Student: A loop tryptophan stands out at the binding site of this target, a fibronectin type-III domain-containing protein from Timema.

The target sequence is: MLGLQVFTSSAGPERVQLIKPMLTVLGPEAVTVRWKSPPCAEQFLVCWGSWKDRGNHTCTSVTNTSHTATGLQPDTKYTFIVTALGSNGERSDPFVFAALMPRGETIVD

The starting minibinder, 71 residues long, is: QMFARYEDDGEIKKAAIADMKTVGDLLLIDAELPLPDGSIDAIFIVYNTKTKDLKVYKFGDAPKWLIKLFE

Modelled complex:
């Protein structure tokens, strides 16, 4: 079929898998992202970017199955991207999700 | 995790869907496209379900109404 196909990918051995909760919001500027490792992953590339700066992701590599992103803007939508990396630099399909950071506690007049 | 498979510039591409909305006849997709160099592009896909027209925008080129919908 030409045009567009939308499909879900089942969790496979080579993909980052969804776990709940994927996000634990620590405050208006910080969030912990969590995932389940596929069997052969050696590390993970975690990227995130605010809505106003899409395309300018901040990225880090981790060996654990969680990461705490800090310095985020309150009341701002962020996209998170997690990719498993194997030996030889093989990459899984990315797992992508978005979250809206809560409003800050500062009163704005 | 949902994915969009589509043809663009004569190539079949697969993008990871971050969010998706329907407005009238339009299917609107906010997605991340892995590139061959290892980077990832933020894109929007606009698909007209009636005419079957497909348009892909990089985030920086997207119309403001589209960006506002996913804010």
């Amino acid at each position: 079929m030409l045009g567009l196909q939308v499909f879900t990918s089942s969790a496979g051995p080579e993909r980052v898998q969804l776990i709940k909760p994927m996000l634990t919001v620590l405050g208006p500027e910080a969030v912990t992202v969590r995932w389940k490792s596929p069997p052969c992953a050696e590390q993970f590339l975690v990227c995130w970017g605010s809505w106003k700066d899409r395309g300018n992701h901040t990225c880090t590599s981790v060996t654990n199955t969680s990461h705490t992103a800090t310095g985020l803007q309150p009341d701002t939508k962020y996209t998170f991207i997690v990719t498993a990396l194997g030996s030889n630099g093989e990459r899984s399909d990315p797992f992508v999700f978005a979250a809206l950071m809560p409003r800050g506690e500062t009163i704005v007049d | 995790q949902m994915f969009a498979r589509y043809e663009d510039d004569g190539e079949i591409k697969k993008a990871a869907i971050a969010d998706m909305k329907t407005v009238g006849d339009l299917l609107l997709i906010d997605a991340e496209l892995p590139l061959p160099d290892g980077s990832i592009d933020a894109i929007f896909i606009v698909y007209n379900t009636k005419t079957k027209d497909l348009k892909v925008y990089k985030f920086g080129d997207a119309p403001k109404w589209l960006i506002k919908l996913f804010e």

Tutor: That is target Trp51. Every structure and binding outcome we discuss is predicted by a model, not measured. Each variant is compared with the baseline, the best design so far.

Student: Is the binder's I67K variant worse at binding than the baseline?

Tutor: No, they're predicted to be comparable. Ile67, in the binder's helix, rests against target Trp51, whereas lysine only grazes it. That contact seems dispensable, but without a gain, isoleucine stays.

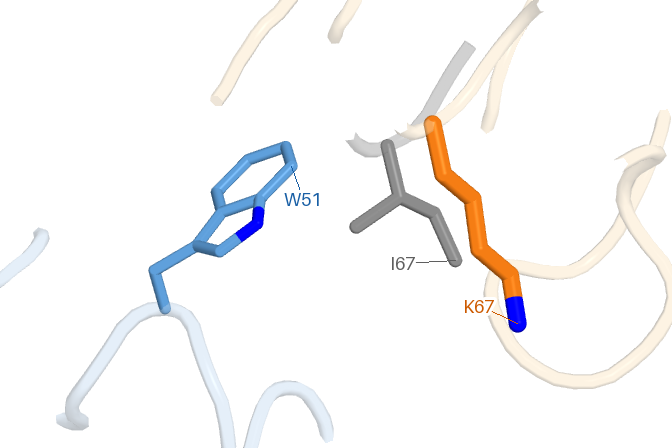
I67K beside target Trp51, with the old side chain gray, the new one orange and the target blue. Here and below, any dashes link polar atoms that lie close in one sampled model; the discussion ignores those that don't recur across predictions.

Student: What's your best estimate: does F70L strengthen, weaken or preserve binding?

Tutor: Preserves it, by this estimate. Leucine keeps this helix position against target Trp51, though the backbone hydrogen bond to target Lys77 disappears. A ring appears unnecessary here. The baseline is unchanged.

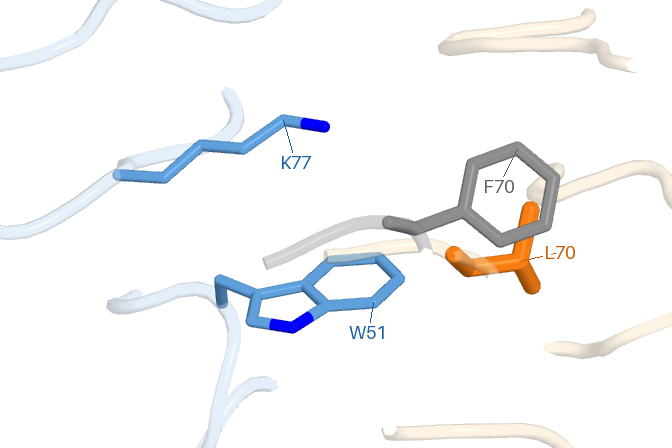
F70L with target Trp51 and Lys77.

Student: Does F3Y compromise recognition of the target?

Tutor: No, predicted recognition improves. Phe3, in the binder's first strand, pairs backbone to backbone with target Phe7 and contacts target Phe7, Ser9 and Asp93. Tyrosine keeps all this and adds a hydrogen bond to the backbone of target Pro94, presumably through its hydroxyl. F3Y is carried forward.

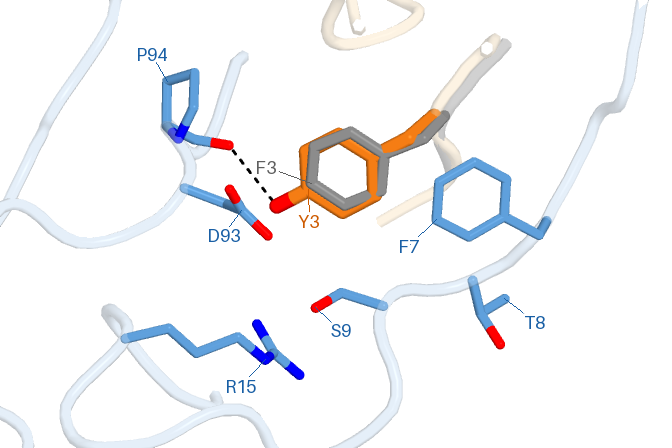
F3Y with target Phe7, Ser9, Asp93 and Pro94.

Student: Does the F59V variant lose affinity?

Tutor: No, modelled affinity is preserved. Phe59, in a binder loop, lies against target Trp51 and Arg54, while the smaller valine merely brushes Arg54. That packing apparently contributes little. The baseline keeps Phe59.

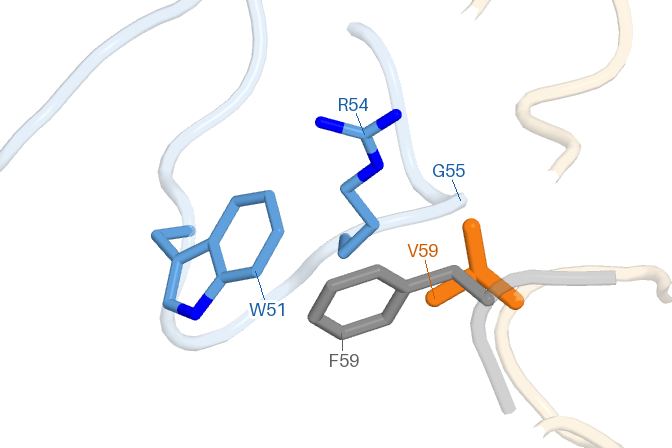
F59V with target Trp51, Arg54 and Gly55.

Student: How does Q1R look for binding?

Tutor: Poor; predicted binding deteriorates sharply. Gln1, at the binder's tip, contacts target Phe95 and hydrogen-bonds to the backbone of target Val96. With arginine, the binder cannot be placed reliably, so no new contacts can explain the drop. Gln1 stays.

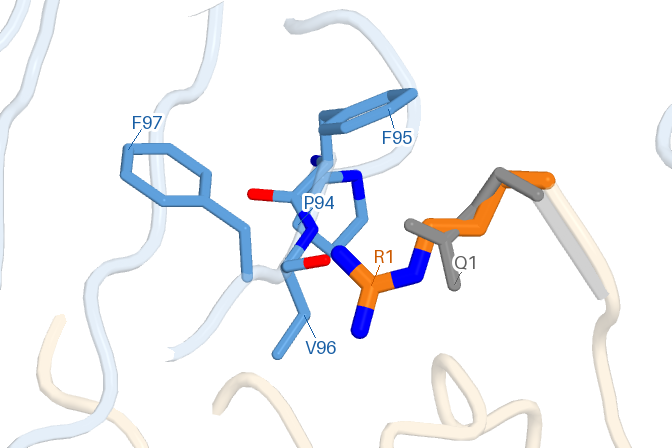
Q1R laid onto the earlier design's pose, with target Pro94, Phe95, Val96 and Phe97.

Student: Is this binder improved by D41S?

Tutor: It appears not; predicted binding doesn't change. Neither aspartate nor serine at this fourth-strand position makes a lasting contact with the target, and the mutation is left out.

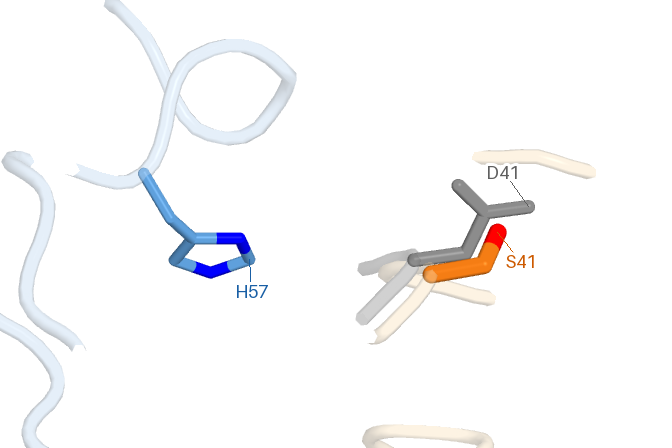
D41S with target His57.

Student: Is the R5F variant worse at binding than the baseline?

Tutor: Yes, it's predicted to be worse. Phenylalanine preserves the first strand's backbone pairing with target Gln5 and its contact with target Phe7, but cannot make arginine's additional hydrogen bond to Gln5. Binder Tyr3 and Lys14 also lose their packing against Phe7, and binder Met20 leaves target Val6. A new backbone bond between binder Gln1 and target Ser9 apparently cannot compensate. Arg5 stays.

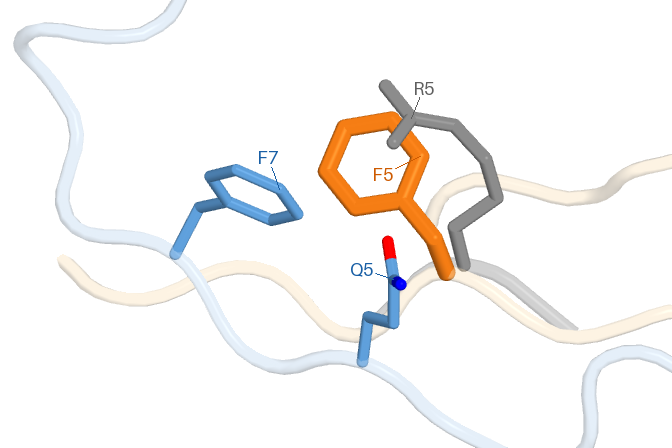
R5F with target Gln5 and Phe7.

Student: Would you estimate that I40F strengthens, weakens or preserves binding?

Tutor: Strengthens, by this estimate. In the baseline, Ile40 in the binder's fourth strand touches target His57 and Ile81, with a backbone hydrogen bond to His57. Phenylalanine gives up His57, keeps Ile81 and reaches target Cys47 and Pro94. The larger ring probably covers this nonpolar patch better. I40F joins the baseline.

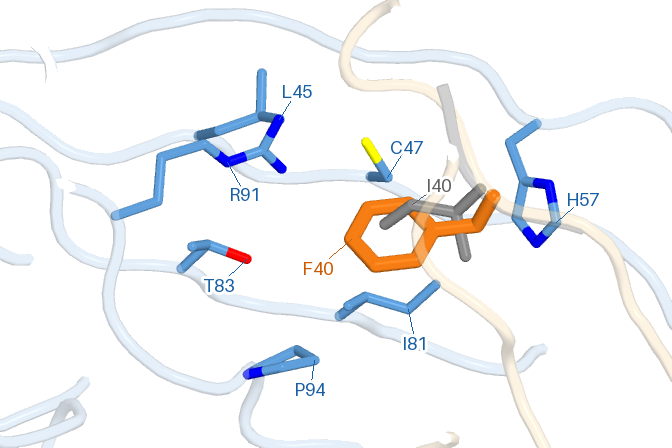
I40F with target Cys47, His57, Ile81 and Pro94.

Student: Does G38K compromise recognition?

Tutor: No, computed recognition is unaffected. Gly38, also in the fourth strand, skims target Leu45 and Arg91, and lysine adds only a glancing touch on target Leu85. Binder Leu35 gains a backbone hydrogen bond to Arg91, without evident benefit. Glycine stays.

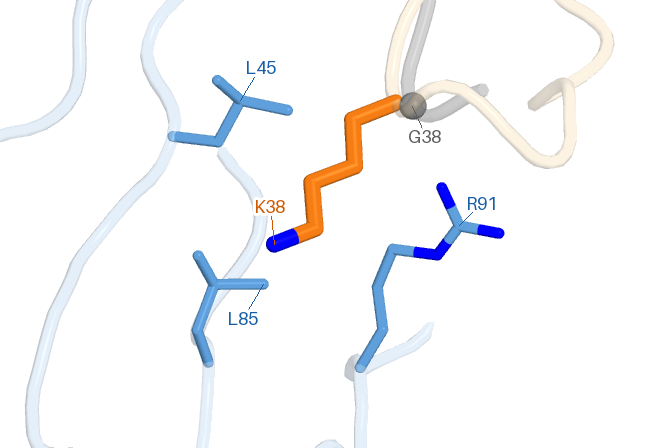
G38K with target Leu45, Leu85 and Arg91.

Student: Does the Q1I variant lose affinity for the target?

Tutor: Yes, predicted affinity falls. Isoleucine still lies against target Phe95 and Val96, but loses glutamine's contact with target Arg15 and its hydrogen bond to the Val96 backbone. Binder Ala16 also parts from target Pro94. Since arginine fares badly too, this position may need both glutamine's size and its neutral amide. Gln1 is retained.

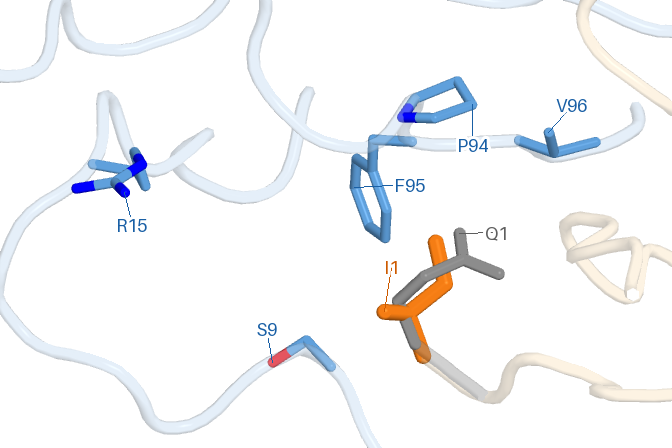
Q1I with target Arg15, Phe95 and Val96.

Student: How does F40L look for binding?

Tutor: Poor; modelled binding deteriorates. Leucine touches the same target residues, Cys47, Ile81 and Pro94, and even restores the backbone bond to target His57, while binder Glu32 loses target Thr79. The contacts alone don't settle why, but with both leucine and isoleucine behind phenylalanine, a broad, flat ring seems the better fit. Phe40 stays.

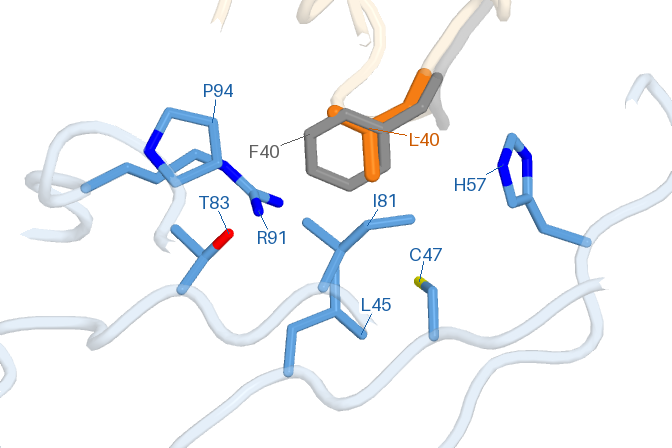
F40L with target Cys47, His57, Ile81 and Pro94.

Student: Is the binder improved by Y3K?

Tutor: It appears not; predicted binding worsens greatly. Lysine keeps the pairing with target Phe7 and a hydrogen bond to target Pro94, but no longer packs against target Thr8 or Asp93. Binder Met2, Ala16 and Leu54 lose target Val6, Pro94 and Leu4, respectively. Binder Gln1 gains a backbone bond to target Ser9, and binder Asp19 a salt bridge to target Lys77, to no avail. Tyrosine's ring probably matters alongside its hydrogen bond, and Tyr3 stays.

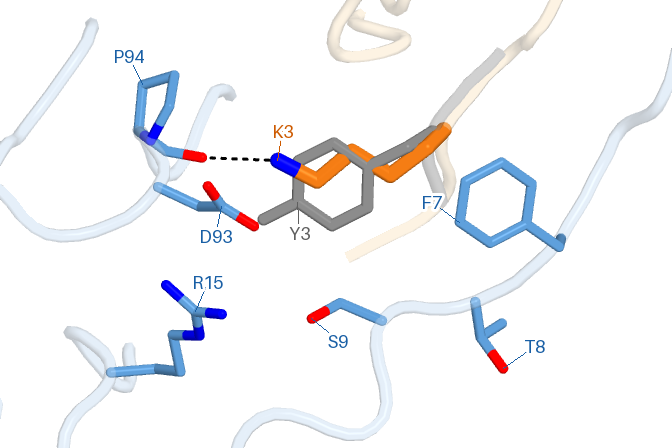
Y3K with target Phe7, Thr8, Asp93 and Pro94.

Student: Is the F59L variant worse at binding than the baseline?

Tutor: No, they're comparable in the prediction. Leucine only grazes target Trp51, Lys52 and Arg54, loosening this loop's packing much as valine does. Other contacts shift both ways: for instance, binder Asp30 gains a hydrogen bond to Trp51, while binder Glu32 loses one to target His57. Phe59 remains.

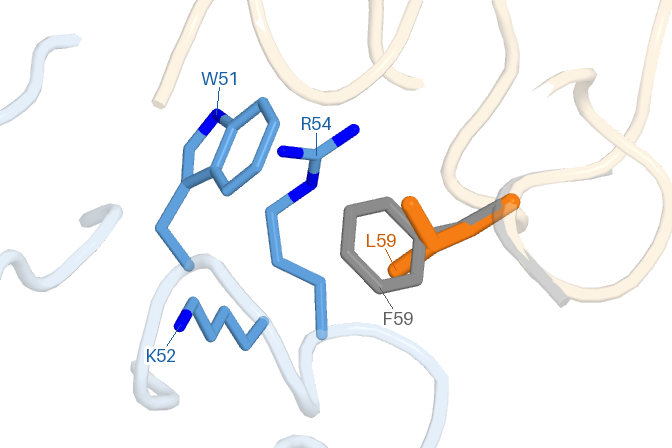
F59L with target Trp51, Lys52 and Arg54.

Student: Could you estimate whether A18L strengthens, weakens or preserves binding?

Tutor: Strengthens, by this estimate. Ala18, in the binder's second strand, hardly reaches target Val96. Leucine settles against target Thr79, Val96, Phe97 and Ala98, probably burying a largely nonpolar strand surface that alanine is too short to cover. Elsewhere, binder Asp30 gains a hydrogen bond to target Trp51 and binder Phe59 meets target Lys52, while binder Glu32 loses Thr79. A18L is carried forward.

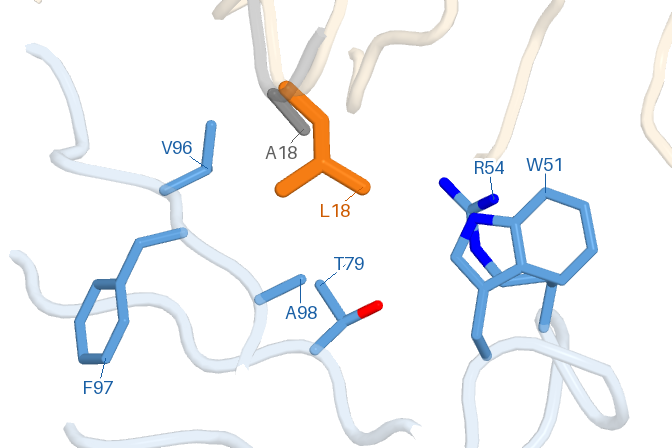
A18L with target Thr79, Val96, Phe97 and Ala98.

Student: Does K52Q in the binder compromise recognition?

Tutor: No, recognition is expected to be unaffected. Neither lysine nor glutamine at this fifth-strand position engages the target consistently. Contacts appear elsewhere, including a backbone hydrogen bond from binder Ala31 to target Arg54, but bring no evident advantage. The baseline stands.

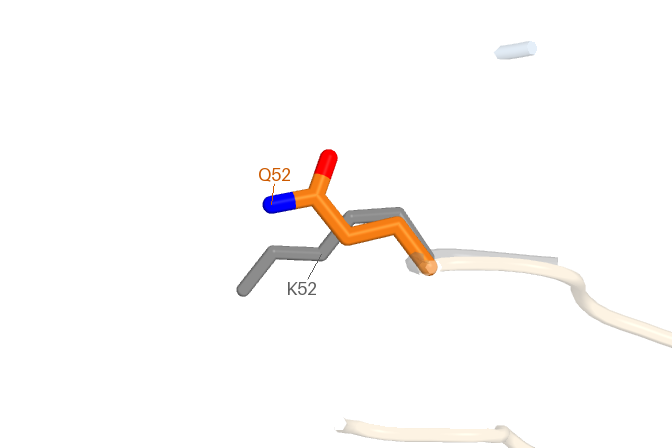
K52Q, with no target residue close enough to be drawn.

Student: Does the D25N variant lose affinity?

Tutor: No, computed affinity is preserved. This binder loop position has no stable target contact with either side chain, which may be why removing its charge makes no difference. Asp25 stays.

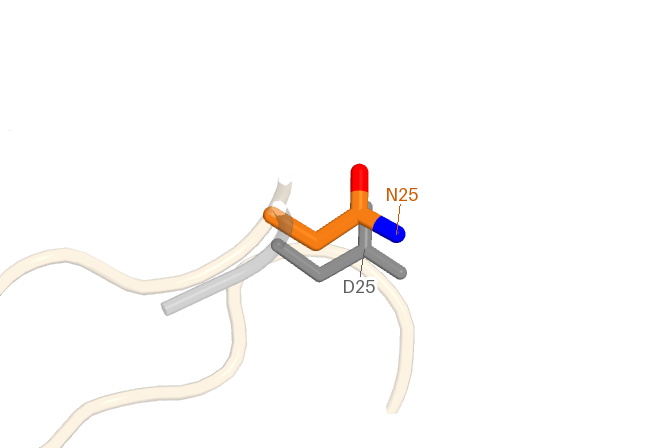
D25N, with no target residue near enough to show.

Student: Which design comes out best overall?

Tutor: The one combining F3Y, I40F and A18L. It is predicted to bind far better than the start, with a confidently modelled interface.

Its sequence is: QMYARYEDDGEIKKAAILDMKTVGDLLLIDAELPLPDGSFDAIFIVYNTKTKDLKVYKFGDAPKWLIKLFE

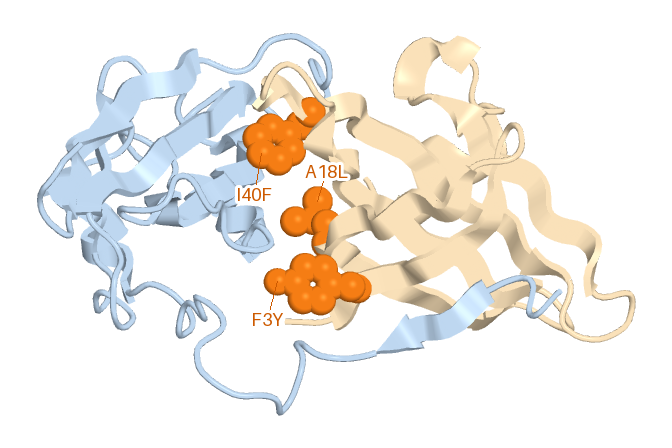
The whole final complex, with the target pale blue, the binder pale orange and the side chains changed by F3Y, A18L and I40F as orange spheres.

Student: So what does this target want from a binder?

Tutor: The predictions favor a first strand paired with the backbone of target Gln5 and Phe7, supported by specific side chains. Binder Gln1 offers an amide to the target's Val96 backbone, binder Tyr3 combines a ring with a hydrogen bond to target Pro94, and binder Arg5 hydrogen-bonds to target Gln5.

They also favor covering the target's nonpolar surface: an aromatic ring at binder position 40 against target Ile81 and Pro94, and leucine rather than alanine at position 18 against target Thr79 and Val96 through Ala98.

Around target Trp51 and Arg54, binder positions 59, 67 and 70 each tolerate the substitutions tried, while the salt bridges from binder Asp30 and Glu32 to Arg54 remain untested. Mutations at binder positions 25, 38, 41 and 52, with little or no target contact, bring nothing. Above all, the predictions argue against arginine at position 1 and lysine at 3, and they also disfavor isoleucine at 1, phenylalanine at 5 and a branched aliphatic side chain in place of the ring at 40.